Side-chain swaps in a minibinder against MhpR

The starting design is a helical minibinder of 79 residues that lays its first two helices against MhpR, a DNA-binding transcriptional activator from Vibrio.

Starting design: NEIIEYLEFVKELAEEVIELIDKGKIEDAAYDIDYIIQLYKKLEAEGKEEYEEEKKRLLKELGILIEKLIKALEAKASQ

Target, possibly a single domain of the protein: MRKNDQSISSYNLKPTRFTLDILELLVNQGIEGMNLKDIAEYFSLPRSTVHRYLTTLTESGWVESSGSVKAKIWKPSNHFIKLAFSYRNAVREQIETVKAEYKDLTGEDLQDV

Predicted structure:
């Protein structure tokens, strides 16, 4: 039995990191999206590898694609966008709660920020 | 037509796996070869008769390319 078979460094987490990095890149690209060639060049990865990651992201509901095979564009999915807005709305609700508590305590409106 | 374009595209993806094998990135190449095999199986199962002769030819070419990739991976891994 080999003593170093249990090394944590043997875990391959590169696919996980790349899928997250691809999603972040697509979000930051704006509404135009990106084609496969440009994504692959950005990460210096083969198109085969990036296409595999994009397929995973698409099947998991995080990205979507449109266009013909030769002109395919990838962008964040509507599901992703709805989640981001839902979180922003939750933050806004918390701010309104704090404003209401301040007024109840002091009798004054909290200064606008 | 769309199937034919996609088959040609998948062949291009498969050819890029050669670079991973040549660089000795065995695990990465194995994952990509498995992915290409999954694409092949989906395309083979899409059994509509439009462009049937050209589709059969391209699928055969892709199958031969997949076999070459597996053999190249095994040879590299044995070094």
């Amino acid at each position: 039995m080999r003593k170093n078979d249990q090394s944590i460094s043997s875990y391959n987490l590169k696919p996980t990191r790349f899928t997250l990095d691809i999603l972040e890149l697509l979000v930051n690209q704006g509404i135009e999206g990106m084609n496969l060639k440009d994504i692959a060049e950005y990460f210096s990865l083969p198109r085969s590898t990036v296409h595999r990651y994009l397929t995973t992201l698409t099947e998991s509901g995080w990205v979507e694609s449109s266009g013909s095979v030769k002109a395919k564009i990838w962008k964040p999915s509507n599901h992703f966008i709805k989640l981001a807005f839902s979180y922003r709305n939750a933050v806004r609700e918390q701010i309104e709660t704090v404003k209401a508590e301040y007024k109840d305590l002091t009798g004054e409106d909290l200064q606008d920020v | 037509n769309e199937i034919i374009e996609y088959l040609e595209f998948v062949k291009e993806l498969a050819e890029e796996v050669i670079e991973l094998i040549d660089k000795g990135k065995i695990e990465d190449a194995a994952y990509d070869i498995d992915y290409i095999i999954q694409l092949y199986k989906k395309l083979e199962a899409e059994g509509k008769e439009e462009y049937e002769e050209e589709k059969k030819r391209l699928l055969k070419e892709l199958g031969i390319l997949i076999e070459k990739l597996i053999k190249a991976l095994e040879a590299k891994a044995s070094q």

On binder helix 1, Tyr6 rests on target Val69, Phe9 meets target Leu36, His51 and Val69, and Leu13 lies against target Arg47, Ser48 and His51. Binder Glu12 and Glu16 form salt bridges with Arg47, and binder Leu20 covers target Pro46. On helix 2, Asp32 hydrogen-bonds to target Ser48 and Thr49 and pairs with Arg52, while Tyr35 lies across target His51, Arg52 and Thr55. Binder Asp28 and Lys42 pair with target Lys14 and Glu59, respectively.

All structures and binding effects here are computed rather than measured, and may be mistaken. Each variant is made from the best design so far, called the reference, and compared with it.

The L13F, D28E and D32Y variant is predicted to reduce binding sharply. It has no reliable pose, so its new contacts are unknown. Tyrosine at binder position 32 removes the charge that pairs with target Arg52 and puts a large ring beside Ser48 and Thr49. That is a plausible cause, but the other swaps also enlarge interface residues and may share the blame.

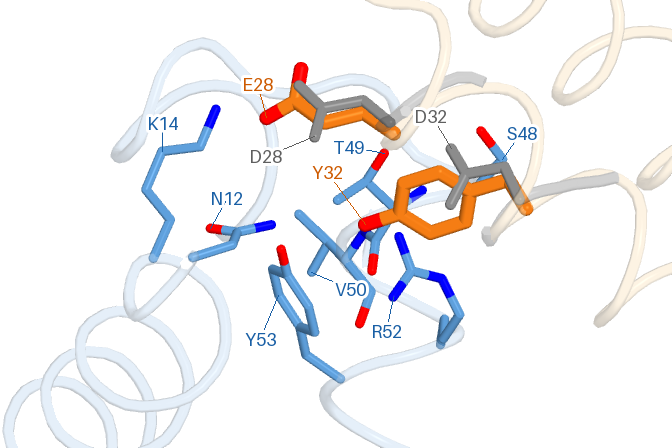
D32Y and D28E laid onto the reference pose near target Lys14, Ser48, Thr49 and Arg52, with old side chains gray, new ones orange and target residues blue. In every panel, a dashed line is a polar contact in that particular model; the discussion ignores those that don't recur across predictions.

E16D with L65K reads as a probable gain in predicted affinity. Binder Asp16 keeps the salt bridge, packing and backbone hydrogen bond that glutamate makes with target Arg47, and its shorter chain may be easier to hold still. Position 65, on helix 3, has no lasting target contact before or after. The contacts do not show which swap helps, and both enter the reference.

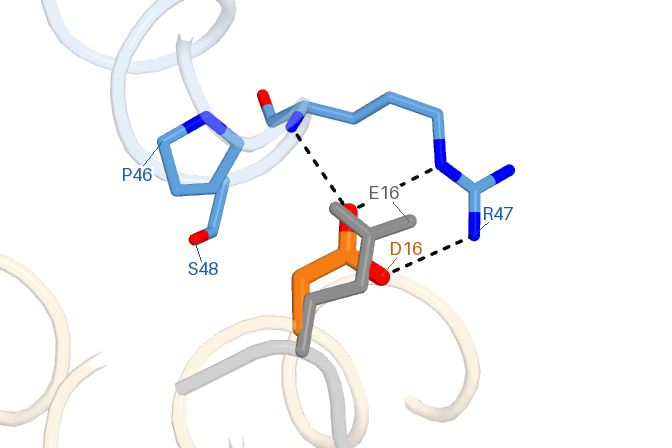
E16D beside target Pro46, Arg47 and Ser48.

Swapping in D16W is expected to leave a weaker binder. The tryptophan lies against target Leu36, Arg47 and Ser48, but gives up aspartate's salt bridge and its hydrogen bond to the Arg47 backbone. Binder Glu12 loses its bridge to Arg47 too. The broader packing apparently cannot repay the loss of both acidic partners of that arginine.

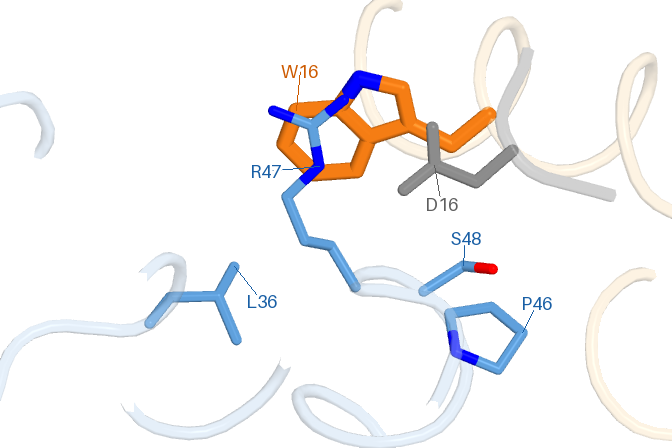
D16W with target Leu36, Pro46, Arg47 and Ser48.

In the D16E, Y31D and Y35R variant, the binder's modelled hold is much weaker, and no dependable pose emerges. In the reference, binder Tyr35 hydrogen-bonds to target His51 and Thr55, while Tyr31 only grazes target Asn12 and Arg52. Arginine at 35 removes a well-packed ring and could repel Arg52. Glutamate at 16 is tolerated in the starting design, so suspicion falls on the two tyrosine swaps.

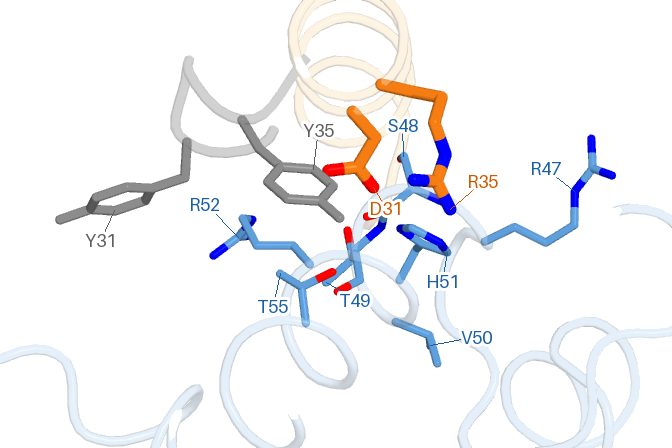
Y35R and Y31D laid onto the reference pose near target Thr49, His51, Arg52 and Thr55.

Judged against the reference, the L13M variant's predicted hold is neither firmer nor looser. Methionine keeps leucine's packing against target Ser48 and His51 but drops the contact with Arg47. A nonpolar chain of similar size seems sufficient here, and the reference keeps Leu13.

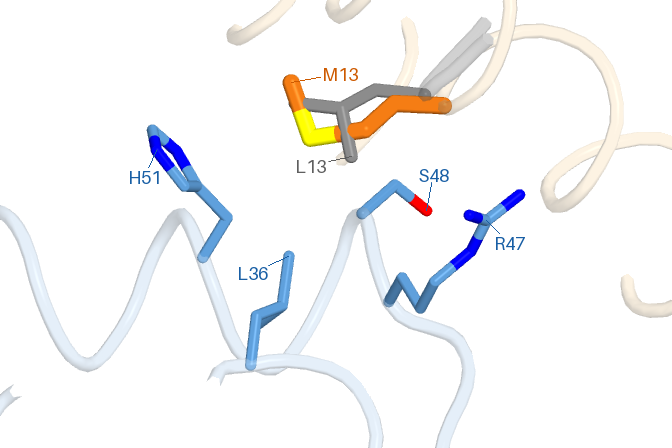
L13M among target Leu36, Arg47, Ser48 and His51.

The computed effect of E5K with E27V is a large reduction in binding, and the variant cannot be placed on the target with confidence. In the reference, binder Glu5 leans on target Val69 and Glu27 just brushes target Asn12. These modest contacts do not explain so large a loss. Making the binder less negative may matter against this arginine- and lysine-bearing surface, but neither swap is isolated.

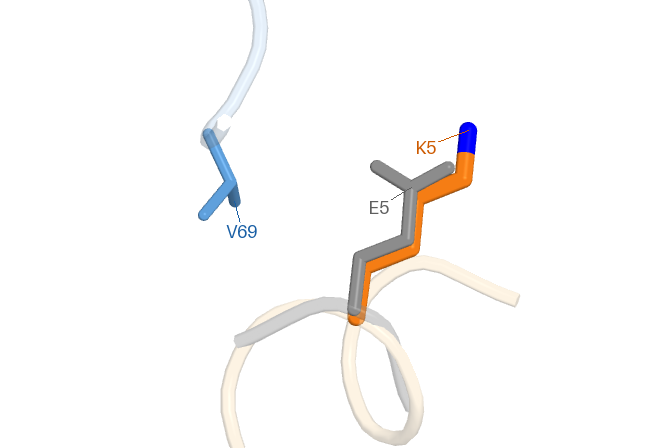
E5K next to target Val69.

Y35E reads as a large loss in predicted affinity. The glutamate still hydrogen-bonds to target His51 and Thr55 and adds a bond to the Arg52 backbone, while binder Tyr31 settles against Arg52. Gone are the packing on Thr55 and the bond to the His51 backbone. This single swap suggests that hydrogen bonds alone cannot replace the broad aromatic surface that tyrosine lays on the target helix.

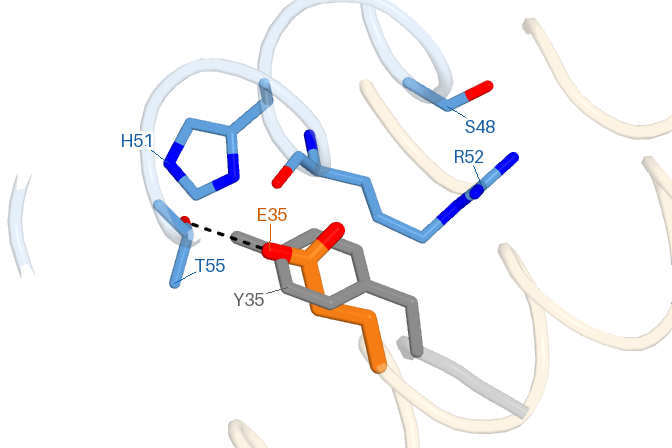
Y35E against target His51, Arg52 and Thr55.

Swapping in E5R, D16E and L20M is predicted to leave an about equally good binder. Arg5 still touches target Val69, and Met20 still covers target Pro46. Binder Glu16 keeps the Arg47 contacts and adds a hydrogen bond to the target's Ser48 backbone. A positive residue at position 5 thus appears tolerable in this combination, though opposing effects could be cancelling. None of the three is carried forward.

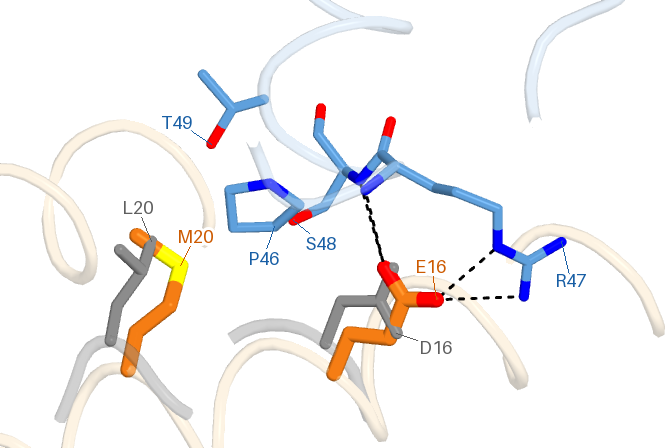
D16E and L20M beside target Pro46, Arg47, Ser48 and Thr49.

In the E2R and D32E variant, the computed hold is far weaker. Binder position 2 only skims target Val69 either way, and Glu32 makes the same kinds of contact with target Ser48, Thr49 and Arg52 as aspartate, so the contacts leave the loss unexplained. The extra methylene may strain that polar network, or the charge reversal at position 2 may be costly.

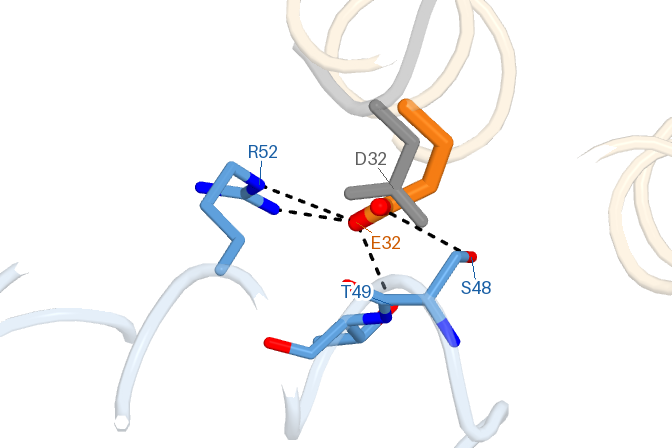
D32E with target Ser48, Thr49 and Arg52.

Compared with the reference, the E27Q variant's modelled hold is about the same. Glutamine loses the faint contact that binder Glu27 has with target Asn12. Neither that contact nor this particular negative charge seems to contribute much, and Glu27 stays.

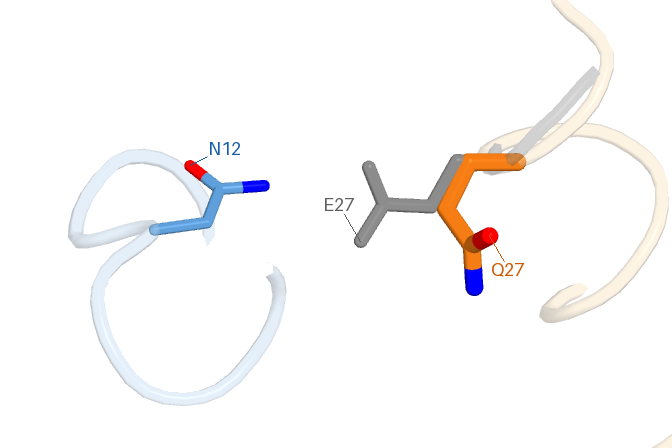
E27Q near target Asn12.

What E27N does to predicted binding is reduce it. Like glutamine, asparagine is neutral and makes no sustained contact with the target, so losing the charge or the brush with Asn12 cannot account for the difference. Asparagine is less favorable in helices than glutamate or glutamine, and may unsettle binder helix 2.

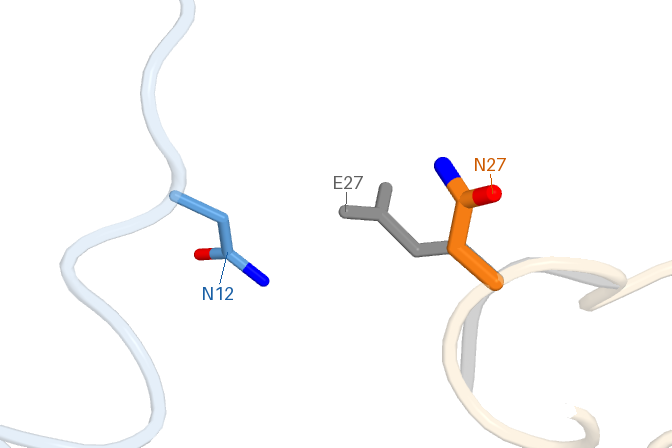
E27N near target Asn12.

For V17N, the prediction is a steep loss in affinity, with no trustworthy pose. Binder Val17 hardly reaches target Ser48, so little direct contact is at stake. The valine more likely supports the binder's own hydrophobic packing, where a polar amide would be hard to accommodate.

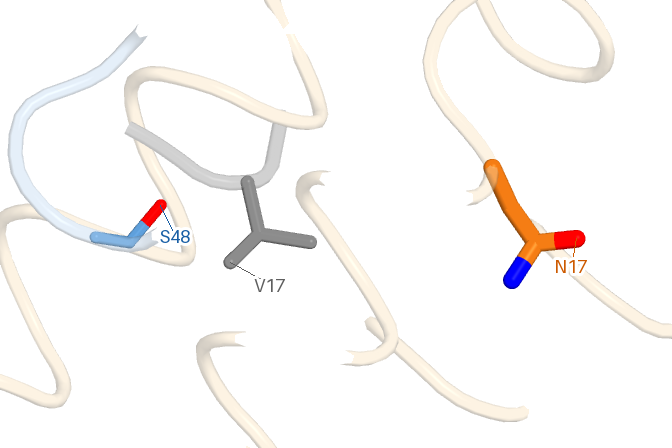
V17N laid onto the reference pose near target Ser48.

Swapping in Y6E is predicted to make a stronger binder. Glutamate rests on target Val69 as the tyrosine does, and on helix 2 binder Tyr31 gains packing against target Arg52. The ring at position 6 appears dispensable, and an extra negative charge may suit the basic target surface, although Glu6 forms no salt bridge. This variant becomes the reference.

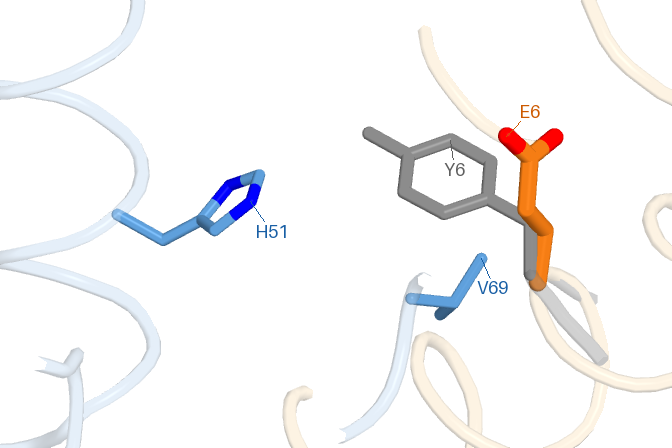
Y6E with target His51 and Val69.

In the F9L variant, the predicted hold is essentially unchanged. Leucine keeps the contact with target Val69 but no longer reaches Leu36 or His51, while binder Glu5 picks up packing against target Lys70. Either the ring's extra contacts are worth little or the new one offsets their loss. The reference stays as it is.

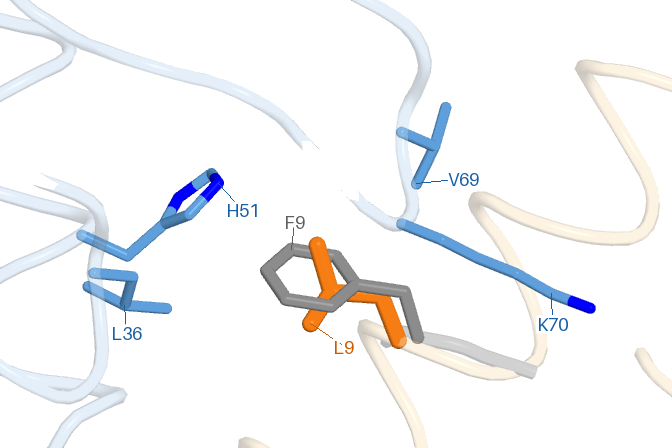
F9L among target Leu36, His51, Val69 and Lys70.

Judged against the reference, the E2F, E8S and V17L variant's computed hold is looser. The swapped positions remain marginal, with 2 grazing target Val69, 17 grazing target Ser48, and 8 making no regular contact. Elsewhere, binder Leu13 leaves target His51, and Asp16 loses its packing and backbone hydrogen bond with target Arg47, though binder Tyr31 gains contacts with target Thr49 and Tyr53. A bulkier residue at 17 might shift helix 1, but the three effects cannot be separated.

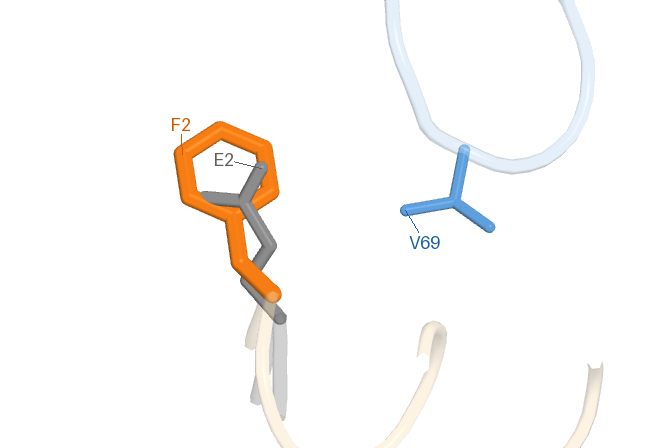
E2F next to target Val69.

E27N, now made in the reference that carries Glu6, again reduces predicted binding. Neither the old nor the new residue stays in touch with the target, yet binder Tyr31, one turn along, loses its packing against target Arg52. A loss in two backgrounds supports an indirect effect through helix 2.

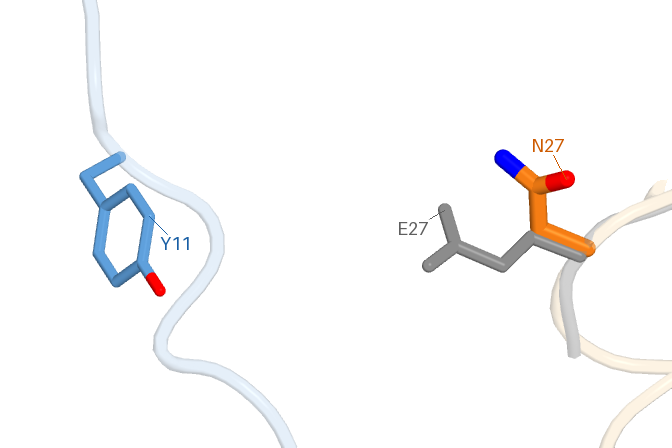
E27N with target Tyr11.

L20R reads as a large drop in expected affinity. Arginine still lies on target Pro46 and adds a hydrogen bond to Ser48. However, binder Asp16 loses its packing and backbone hydrogen bond with target Arg47, and binder Asp28 loses its salt bridge with target Lys14. A long, positive side chain near Arg47 seems to disturb more than its new bond is worth.

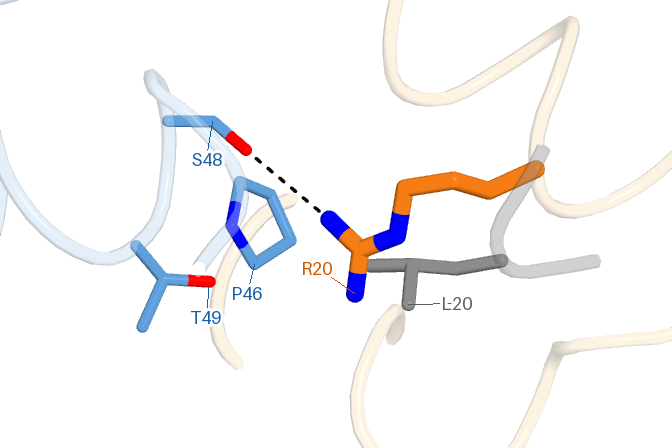
L20R near target Pro46, Ser48 and Thr49, with the old binder laid onto the new pose.

Swapping in E5D, F9L and E52D is predicted to give a stronger binder. Asp5 keeps target Val69 and now both touches and forms a salt bridge with Lys70, while binder Leu9 contacts only Val69. Binder Glu2 gains packing against target Ser68 and a hydrogen bond to the Val69 backbone, and binder Glu6 comes away from Val69. Binder position 52, in a loop, has no persistent target contact either way. Since F9L alone is neutral, the new salt bridge is an attractive explanation, but E5D is never isolated. All three swaps are kept.

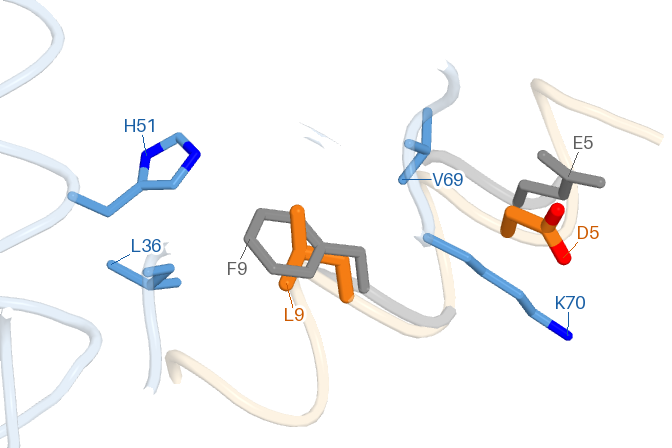
F9L and E5D with target Leu36, His51, Val69 and Lys70.

That variant is the best design overall and is predicted to bind far better than the start. It carries E5D, Y6E, F9L, E16D, E52D and L65K.

Final design: NEIIDELELVKELAEDVIELIDKGKIEDAAYDIDYIIQLYKKLEAEGKEEYDEEKKRLLKELGIKIEKLIKALEAKASQ

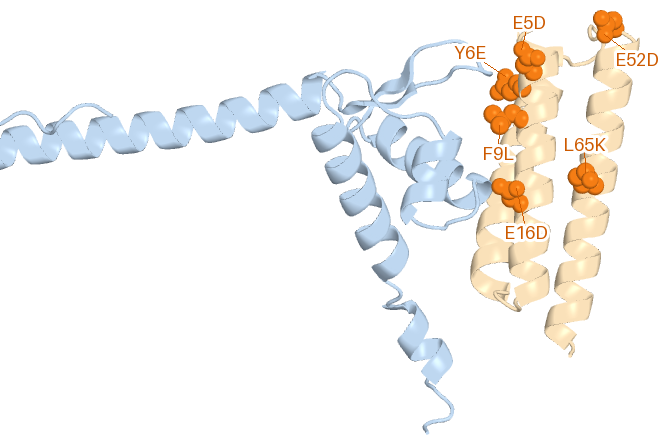
The whole final complex, with the target pale blue, the binder pale orange and side chains that differ from the start as orange spheres.

The final interface is modelled with confidence, and the predictions favor an acidic binder face interspersed with nonpolar contacts. On helix 2, they favor Asp32 against target Ser48, Thr49 and Arg52, and Tyr35, which offers target His51 and Thr55 both a ring and hydrogen bonds. Binder Tyr31 adds packing against Arg52. On helix 1, they favor acids at 12 and 16 around target Arg47, with medium-sized nonpolar side chains at 13, against target Ser48 and His51, and at 20, over target Pro46. Near the binder's N-terminus, the best design has acids at 2, 5 and 6, with the first two engaging the target loop from Ser68 to Lys70. Leucine or phenylalanine serves at 9.

The predictions disfavor tryptophan at binder position 16, arginine at 20, glutamate at 35 and asparagine at 17 or 27. Both variants that replace Asp32 also fare very poorly, though each carries other swaps. Positions with little target contact still seem to need residues that support the binder's fold, and a new contact is unlikely to pay if it loosens the grip on target Arg47.